# A nanobody meets a VOC domain

Let's begin with a tryptophan. It sits on a strand near the start of our target, a VOC domain-containing protein from Desulfarculaceae, in a site where aromatic rings mingle with acidic side chains.

Here is the target: MGNPFRWVELNTDDLDGAKEFYSEIFDWKMKSFEESSIPYYFINTGGDAEGGMMAKTNPHTPTAWTPFVEVKELSSVCDKVERLGGTILKHKTSVPGMGWFAVIKDPQGALFGLWQPRRD

And here is our starting nanobody: QVQLQESGGGLVQPGGSLRLSCAASGSISRIVLMGWYRQPPGKQREWVATIWSDGDIEYADSVKGRFAISRDNAKNTVYLQMNDLKPEDTAVYYCNARGPFFRSWGQGTQVTVSS

A model of the two together, with the target as the first chain:
């Protein structure tokens, strides 16, 4: 029992351009997720791993693919991140009906996501 | 969380038909696609069919023309109609639902095609 990687998500300034780029180089099927309050594409890769891509909501968000790891208690992990020299870029944020996420940088500057699924 | 309940499996003779059902409950508004997978005895799980929330449908080559996936949105249920069944279709069939940050599997339903 560990903390598995659960998701990978692109944040980008040009969502439609990204969709076109990745559709040309990969055999990915991408469709809008209409329940999202911001523009969002779900990515089916044909395998077991999936991801998403979304428009930035904040211009300071890095343009990058962010891997997400599942955690049981997001607040306690974020506290450890700060104690160990990491930085919280996006504090615990609710995704209604699904769970909570945060985005951090490790002490070396690598971008990383944390995901706490809702248990109900 | 999304819970999936399969039904409709069983024992059938070659050339026969079965209809599998997969009822979804819970946070179903988050589902982007649902699909069927199967695991034949002693083999790895393999993809069978997908239906997207927009109605787009895809099939594995091995079942195209014999199987049909469909959806009843009022019941939040996806069906797999399996026609002209062959011994090689024998497997545990799993329903799957996917969306951002989640995937969910049913517990599986056994389909056995034997003479």
């Amino acid at each position: 029992m560990g903390n598995p990687f659960r998701w990978v998500e692109l944040n980008t300034d040009d969502l439609d351009g990204a969709k076109e780029f990745y559709s040309e180089i990969f055999d990915w099927k991408m469709k809008s997720f209409e329940e999202s309050s911001i523009p969002y594409y779900f990515i089916n890769t044909g395998g077991d791993a999936e991801g998403g891509m979304m428009a930035k909501t904040n211009p300071h968000t890095p343009t990058a693919w962010t891997p997400f790891v599942e955690v049981k208690e997001l607040s306690s992990v974020c506290d450890k991140v700060e104690r160990l020299g990491g930085t919280i870029l996006k504090h615990k944020t609710s995704v209604p009906g699904m769970g909570w996420f945060a985005v951090i940088k490790d002490p070396q500057g690598a971008l990383f996501g944390l995901w706490q699924p809702r248990r109900d | 969380q999304v819970q999936l309940q399969e039904s409709g499996g069983g024992l059938v003779q070659p050339g026969g038909s079965l209809r599998l059902s997969c009822a979804a409950s819970g946070s179903i508004s988050r589902i982007v696609l649902m699909g069927w997978y199967r695991q034949p005895p002693g083999k790895q799980r393999e993809w069978v069919a997908t239906i997207w929330s927009d109605g787009d449908i895809e099939y594995a080559d091995s079942v195209k023309g014999r199987f049909a996936i469909s959806r009843d949105n009022a019941k939040n249920t996806v069906y797999l109609q399996m026609n002209d069944l062959k011994p090689e279709d024998t497997a545990v069939y799993y329903c799957n639902a996917r969306g951002p940050f989640f995937r969910s599997w049913g517990q599986g339903t056994q389909v056995t095609v034997s003479s």

Every structure here is computed, and every verdict on binding is a prediction drawn from a modelled interface, with nothing measured. Numbering runs sequentially along each chain, without an antibody scheme.

That tryptophan is the target's Trp7, and the binder's Phe101, in CDR3, rests against it. From the same loop, Arg98 and Arg103 reach an acidic patch, target Asp48 and Glu50. The acids of CDR2 pair with target Lys29 and Lys31, while CDR1 touches target Phe33, Phe42 and Met98. We compare each mutant with the parent sequence, meaning the best design so far.

## CDR3 and its neighbouring loops

Predicted binding after R98P with F101R: sharply reduced. In the parent sequence, binder Arg98 forms a salt bridge with target Glu50, and binder Phe101 nestles among target Trp7, Glu9, Phe68, Met98 and Trp115. The mutant cannot be placed reliably, so its contacts are unknown. Proline may distort CDR3, and arginine may suit the aromatic cluster poorly, but we cannot separate the two. Both are dropped.

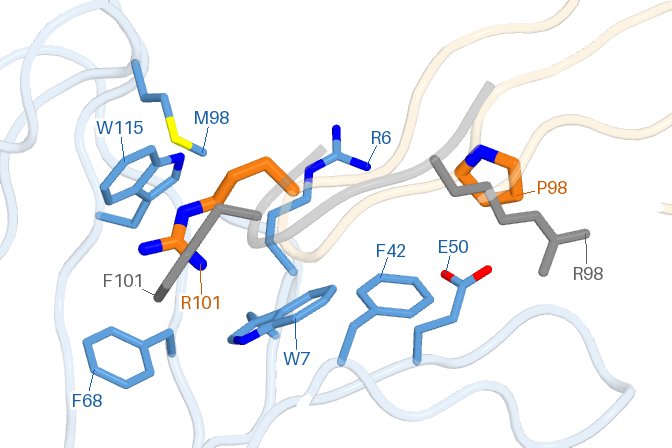
R98P and F101R are laid onto the earlier pose, with old side chains gray, new ones orange, and target residues, including Trp7, Glu50 and Trp115, blue. Here and below, any dashes link polar atoms that lie close in one sampled model; the description keeps to bonds found in a majority of the models.

In the mutant carrying R30G and F102R, the modelled bond with the target is about as strong as in the parent sequence. Binder Arg30, in CDR1, gives up its contact with target Met98, and the glycine's backbone hydrogen-bonds to target Glu35. Meanwhile the new CDR3 arginine reaches that methionine, where Phe102 had no steady partner. The changes may offset each other, and we keep neither.

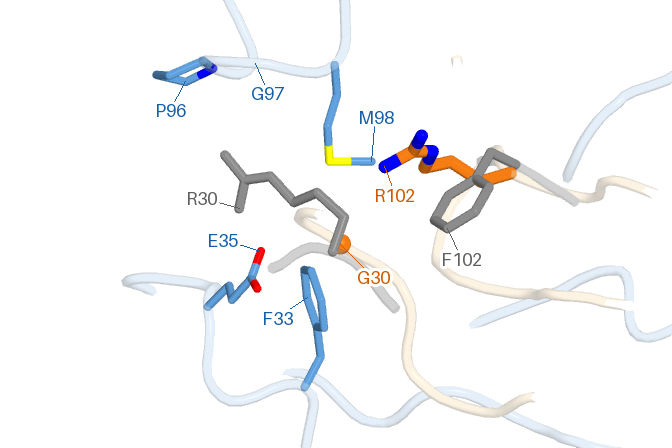
R30G and F102R appear with target Phe33, Glu35 and Met98.

Let's talk about W52E with P100V. The pair is predicted to hurt binding. In CDR2, Trp52 spreads across target Lys29, Lys31, Phe42 and Asn44; glutamate holds only Lys31, albeit with a salt bridge. In CDR3, valine keeps proline's contacts with target Phe33 and Tyr40 and trades Phe42 for Trp7 and Met98. Losing the broad ring is a plausible cost, though either mutation could be responsible. We leave both behind.

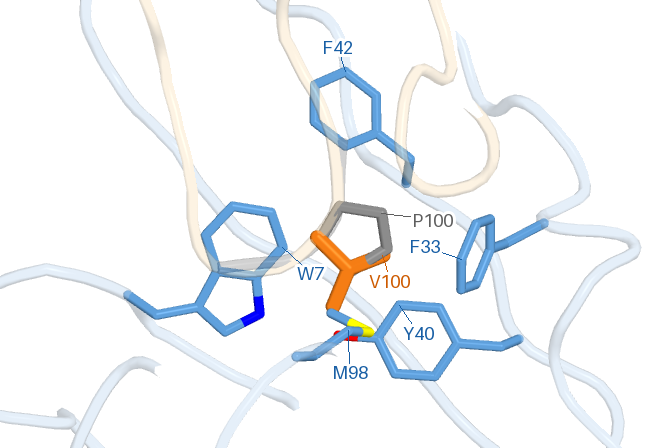
P100V is shown among target Trp7, Phe33, Tyr40, Phe42 and Met98.

Predicted binding after P100Y: essentially unchanged. Tyrosine also lies against target Phe33 and Tyr40, leaving Phe42 and reaching Val95 and Met98. Elsewhere, binder Asp56 and Glu58 lose their salt bridges to target Lys29, perhaps cancelling any benefit of the larger ring. Proline stays.

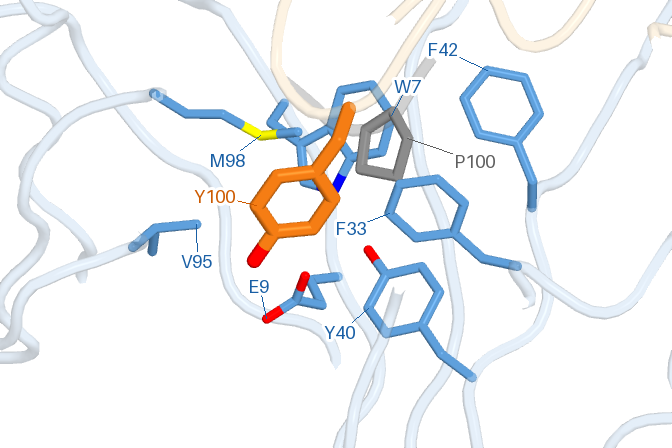
P100Y is shown with target Phe33, Tyr40, Val95 and Met98.

## The acidic patch and the aromatic cluster

In the R98Y mutant, the computed bond is weaker than in the parent sequence. Tyrosine looks busy: it touches target Trp7, Phe42 and Glu50 and hydrogen-bonds to the backbone of Ile43 and Gly51. But a neutral ring cannot keep arginine's salt bridge to Glu50, and the added contacts apparently fail to compensate. We keep arginine.

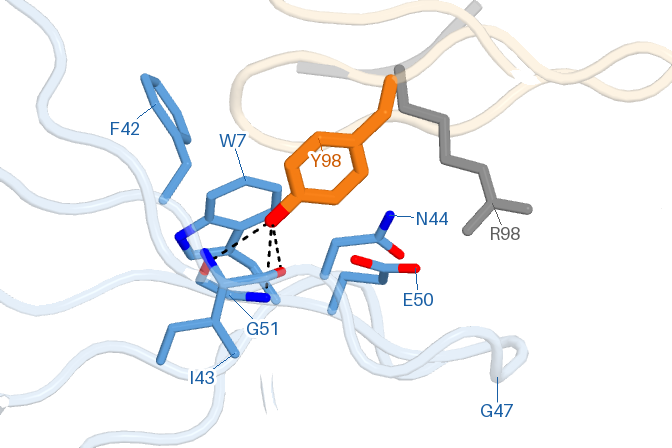
R98Y appears beside target Trp7, Phe42, Ile43, Glu50 and Gly51.

Now take R98E. It is predicted to hurt binding badly. Glutamate finds a hydrogen bond to the backbone of target Ala49, but the Glu50 salt bridge is gone, and a negative charge now sits close to target Asp48. Attraction has probably become repulsion, and the mutation is discarded.

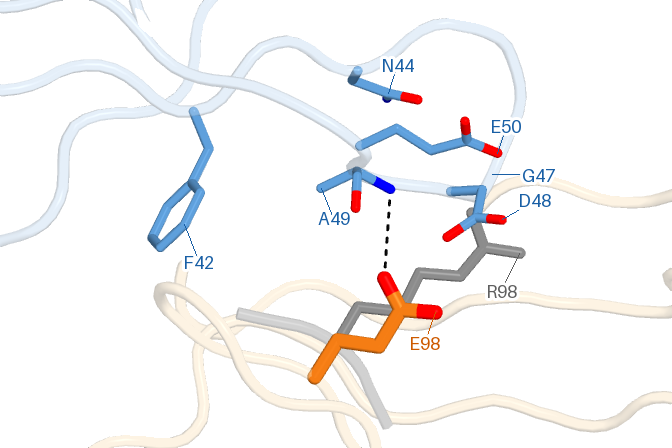
R98E is shown with target Asp48, Ala49 and Glu50.

Expected binding after L33A with F101Y: about the same. In CDR1, alanine loses leucine's contact with target Asn44. In CDR3, tyrosine preserves the ring's packing against target Trp7, Phe68 and Trp115 and adds a hydrogen bond to Glu9. The cluster seems to accept another aromatic residue, at least in this pairing. The parent sequence stands.

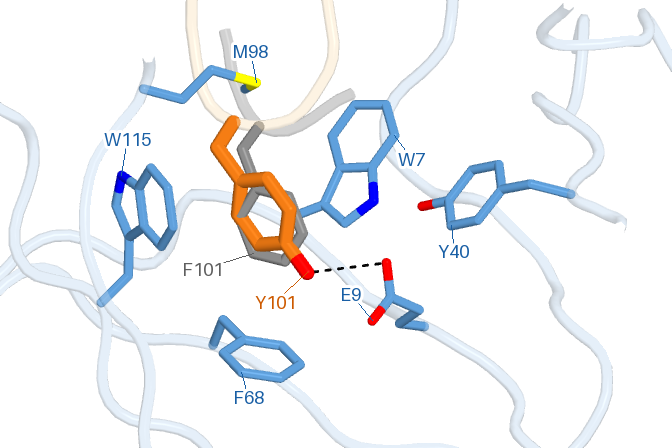
F101Y sits among target Trp7, Glu9, Phe68 and Trp115.

In the R103K mutant, the predicted bond is roughly as strong as in the parent sequence. Lysine retains arginine's salt bridge and backbone hydrogen bond with target Asp48, while losing the bridge to Glu50. A positive charge reaching one acid may be enough at this end of CDR3. With nothing gained, arginine remains.

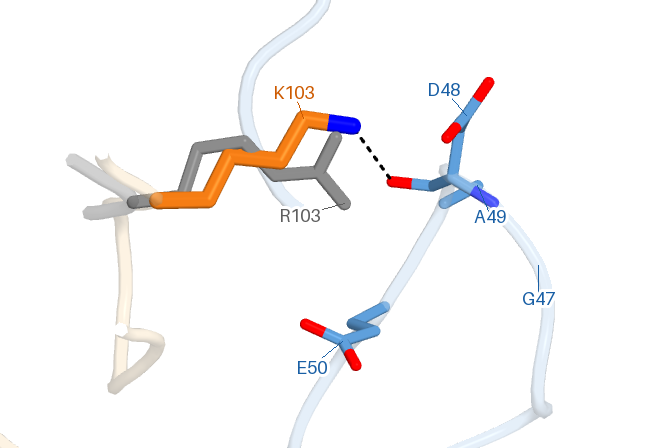
R103K appears beside the target loop from Gly47 to Glu50.

## Around target Glu9, Glu35 and Tyr40

Let's talk about P100R. It helps predicted binding. Proline lay against target Phe33, Tyr40 and Phe42; arginine runs along Trp7 and Tyr40 and forms salt bridges with Glu9 and Glu35. A long side chain with a charged tip plausibly serves both the rings and the acids. The pose shifts too: binder Arg30 pairs with target Glu35, and binder Glu58 hydrogen-bonds to target Asn44. This mutant becomes the parent sequence.

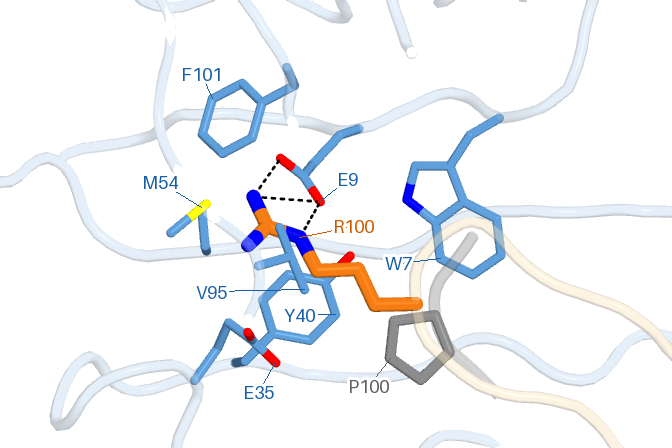
P100R is shown with target Trp7, Glu9, Glu35 and Tyr40.

Modelled binding after R100V: greatly reduced. Valine still finds aromatic partners in target Trp7, Phe33 and Tyr40, but both salt bridges disappear, as does the one from binder Arg30 to target Glu35. That suggests packing by a small side chain cannot replace the charge pairing. Arg100 stays.

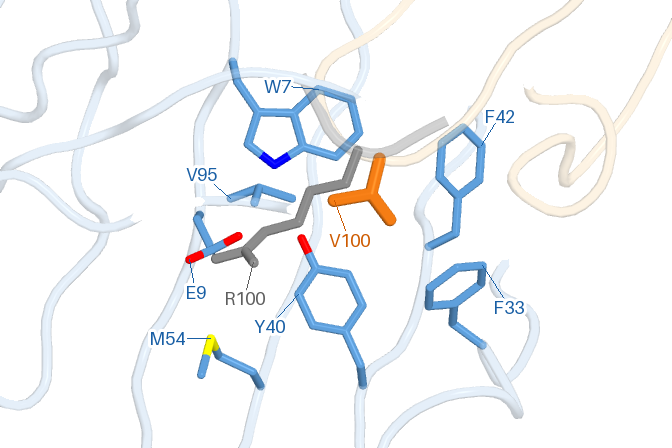
R100V is shown with target Trp7, Glu9, Phe33 and Tyr40.

## Around target Trp115 and Lys31

In the mutant with E58Q and F101G, the predicted bond is far weaker than in the parent sequence. In CDR2, glutamine keeps glutamate's contacts with target Lys29 and Asn44. Glycine, however, removes a ring that touches target Trp7, Phe68, Val95, Trp115 and the target's own Phe101, leaving a backbone hydrogen bond to Trp115. The missing ring is the likelier cause, although it is not isolated here. Neither mutation survives.

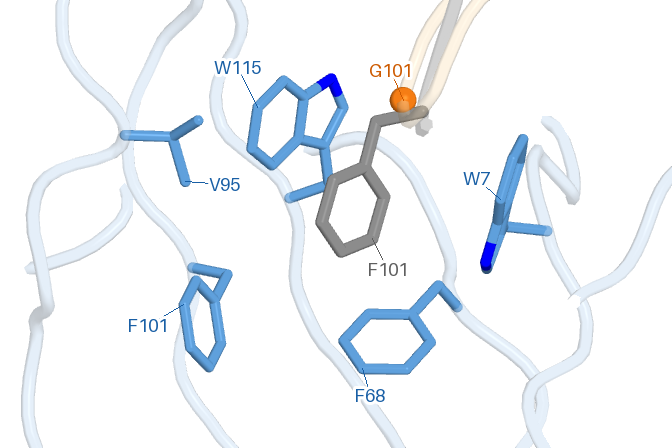
Binder F101G appears among target Trp7, Phe68, Val95, Phe101 and Trp115.

Consider T50S with F101V. Together they are expected to hurt binding. Serine preserves threonine's hydrogen bond from CDR2 to target Asn44. Valine touches target Trp7 and Trp115 but loses the ring's other partners, so it may simply be too short to fill the space. We drop both.

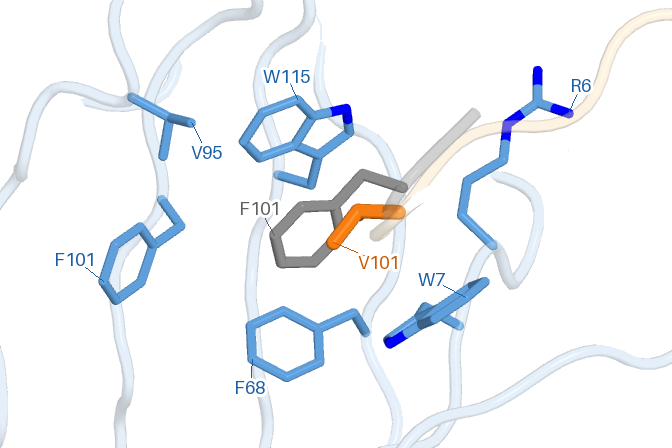
F101V is shown with target Trp7, Phe68, Val95 and Trp115.

Predicted binding after D56R: little changed. This CDR2 mutation turns a salt bridge with target Lys31 into a meeting of like charges, and binder Asp54 loses its bridge to that lysine too. The contacts do not explain why this is tolerated. We retain aspartate.

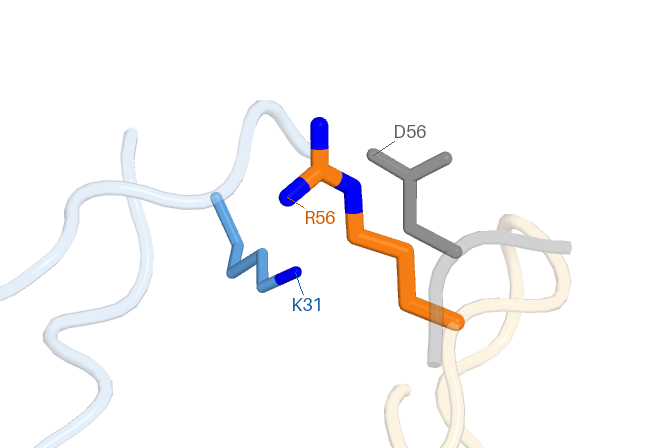
D56R is shown beside target Lys31.

In the F101E mutant, the modelled bond is weaker than in the parent sequence. Glutamate reaches target Trp7, Val95 and Trp115 but loses target Phe68 and Phe101, and binder Arg100 slips off target Trp7. A carboxylate probably pays a price for shedding water among these nonpolar groups. Phenylalanine stays.

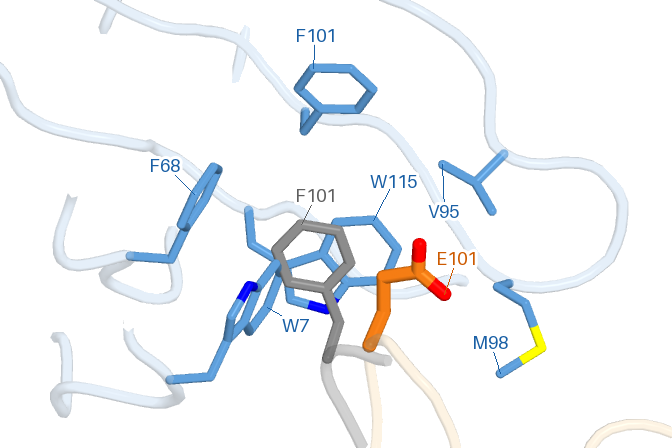
F101E appears among target Trp7, Phe68, Val95 and Trp115.

## Around target Met98 and Phe33

Let's turn to G99T. It is predicted to help binding. This CDR3 glycine only grazes target Trp7 and Phe42, whereas threonine settles against target Met98, a contact that binder Phe102 largely gives up. The new packing may be responsible, or threonine may steady the loop by limiting its backbone freedom. We carry it forward alongside Arg100.

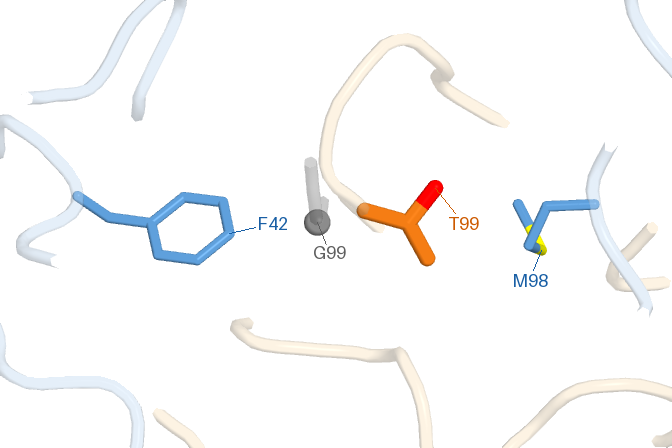
G99T is shown with target Phe42 and Met98.

Computed binding after S53H with F102I: improved. In CDR2, serine had no lasting partner; histidine hydrogen-bonds to the backbone of target Ser32 and leans on Phe33. In CDR3, phenylalanine merely brushed target Met98, while isoleucine fits against both Met98 and Trp115, perhaps thanks to its branched shape. Either or both could account for the gain, and both join the parent sequence.

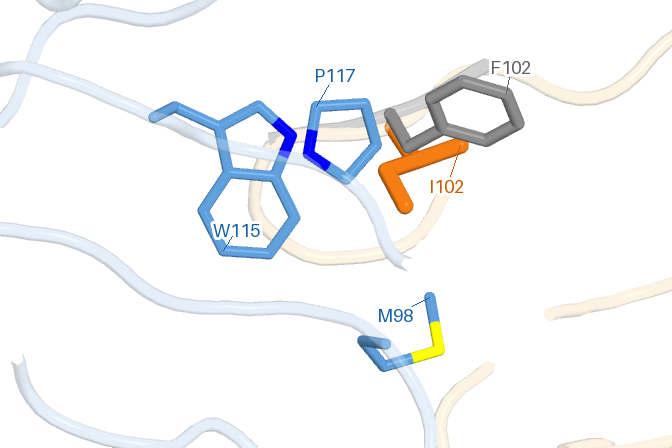
F102I appears with target Met98, Trp115 and Pro117.

In the mutant combining R30I and R98F, the predicted bond is much weaker than in the parent sequence. Isoleucine keeps contact with target Met98 but loses the salt bridge to Glu35 and the hydrogen bond to the Pro96 backbone. Phenylalanine lies against target Trp7, Phe42 and Ile43 but forfeits arginine's hydrogen bond to the Ala49 backbone. Removing two positive charges from this acidic site probably matters, though we cannot apportion the loss. Both arginines stay.

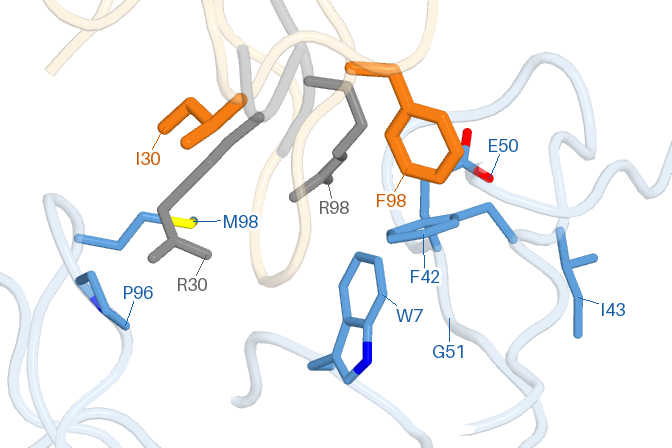
R30I and R98F are shown with target Trp7, Phe42, Ile43, Pro96 and Met98.

Let's talk about S27P with I31L, both in CDR1. They make little difference to predicted binding. Proline loses serine's faint contact with target Gly97 and Met98, and leucine skims target Phe33 just as isoleucine did. Binder Arg30 loses its polar contacts while binder Arg103 gains one. The mutated positions seem peripheral, and we keep the parent sequence.

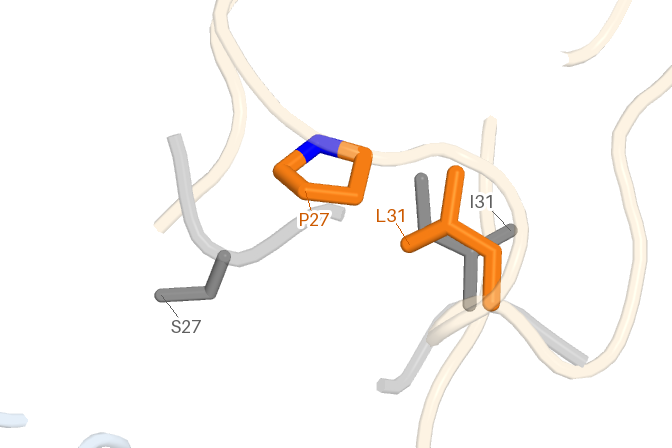
S27P and I31L are shown with the old binder laid onto the new pose and no target residue near enough to draw.

## The interface as a whole

The best design carries S53H, G99T, P100R and F102I. It is predicted to bind far better than the starting nanobody, and its interface is modelled with confidence.

Here is its sequence: QVQLQESGGGLVQPGGSLRLSCAASGSISRIVLMGWYRQPPGKQREWVATIWHDGDIEYADSVKGRFAISRDNAKNTVYLQMNDLKPEDTAVYYCNARTRFIRSWGQGTQVTVSS

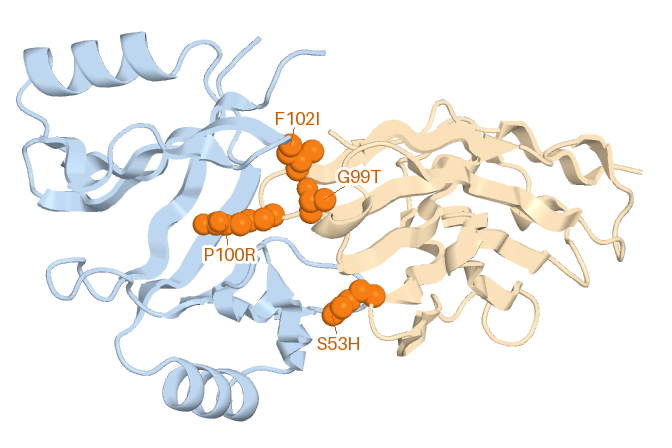
The final complex shows the target in pale blue, the binder in pale orange, and side chains that differ from the start as orange spheres.

So what does this target want? The predictions favor an interface carried by CDR3. At binder position 101 they favor an aromatic ring against target Trp7, Phe68 and Trp115. At 100 they favor arginine, lying along the target's rings and reaching Glu9. Arginine is also preferred at 98, near the acidic loop, while 103 accepts arginine or lysine. Around that core, they favor threonine at 99 against target Met98, and histidine at 53 together with isoleucine at 102.

The same predictions argue against small or charged residues at binder position 101, valine at 100, and an aromatic or especially an acidic residue at 98. Less certainly, they favor keeping the binder's Trp52. Be wary of trading a charge for extra packing here: the favored designs satisfy the target's rings and its acids together.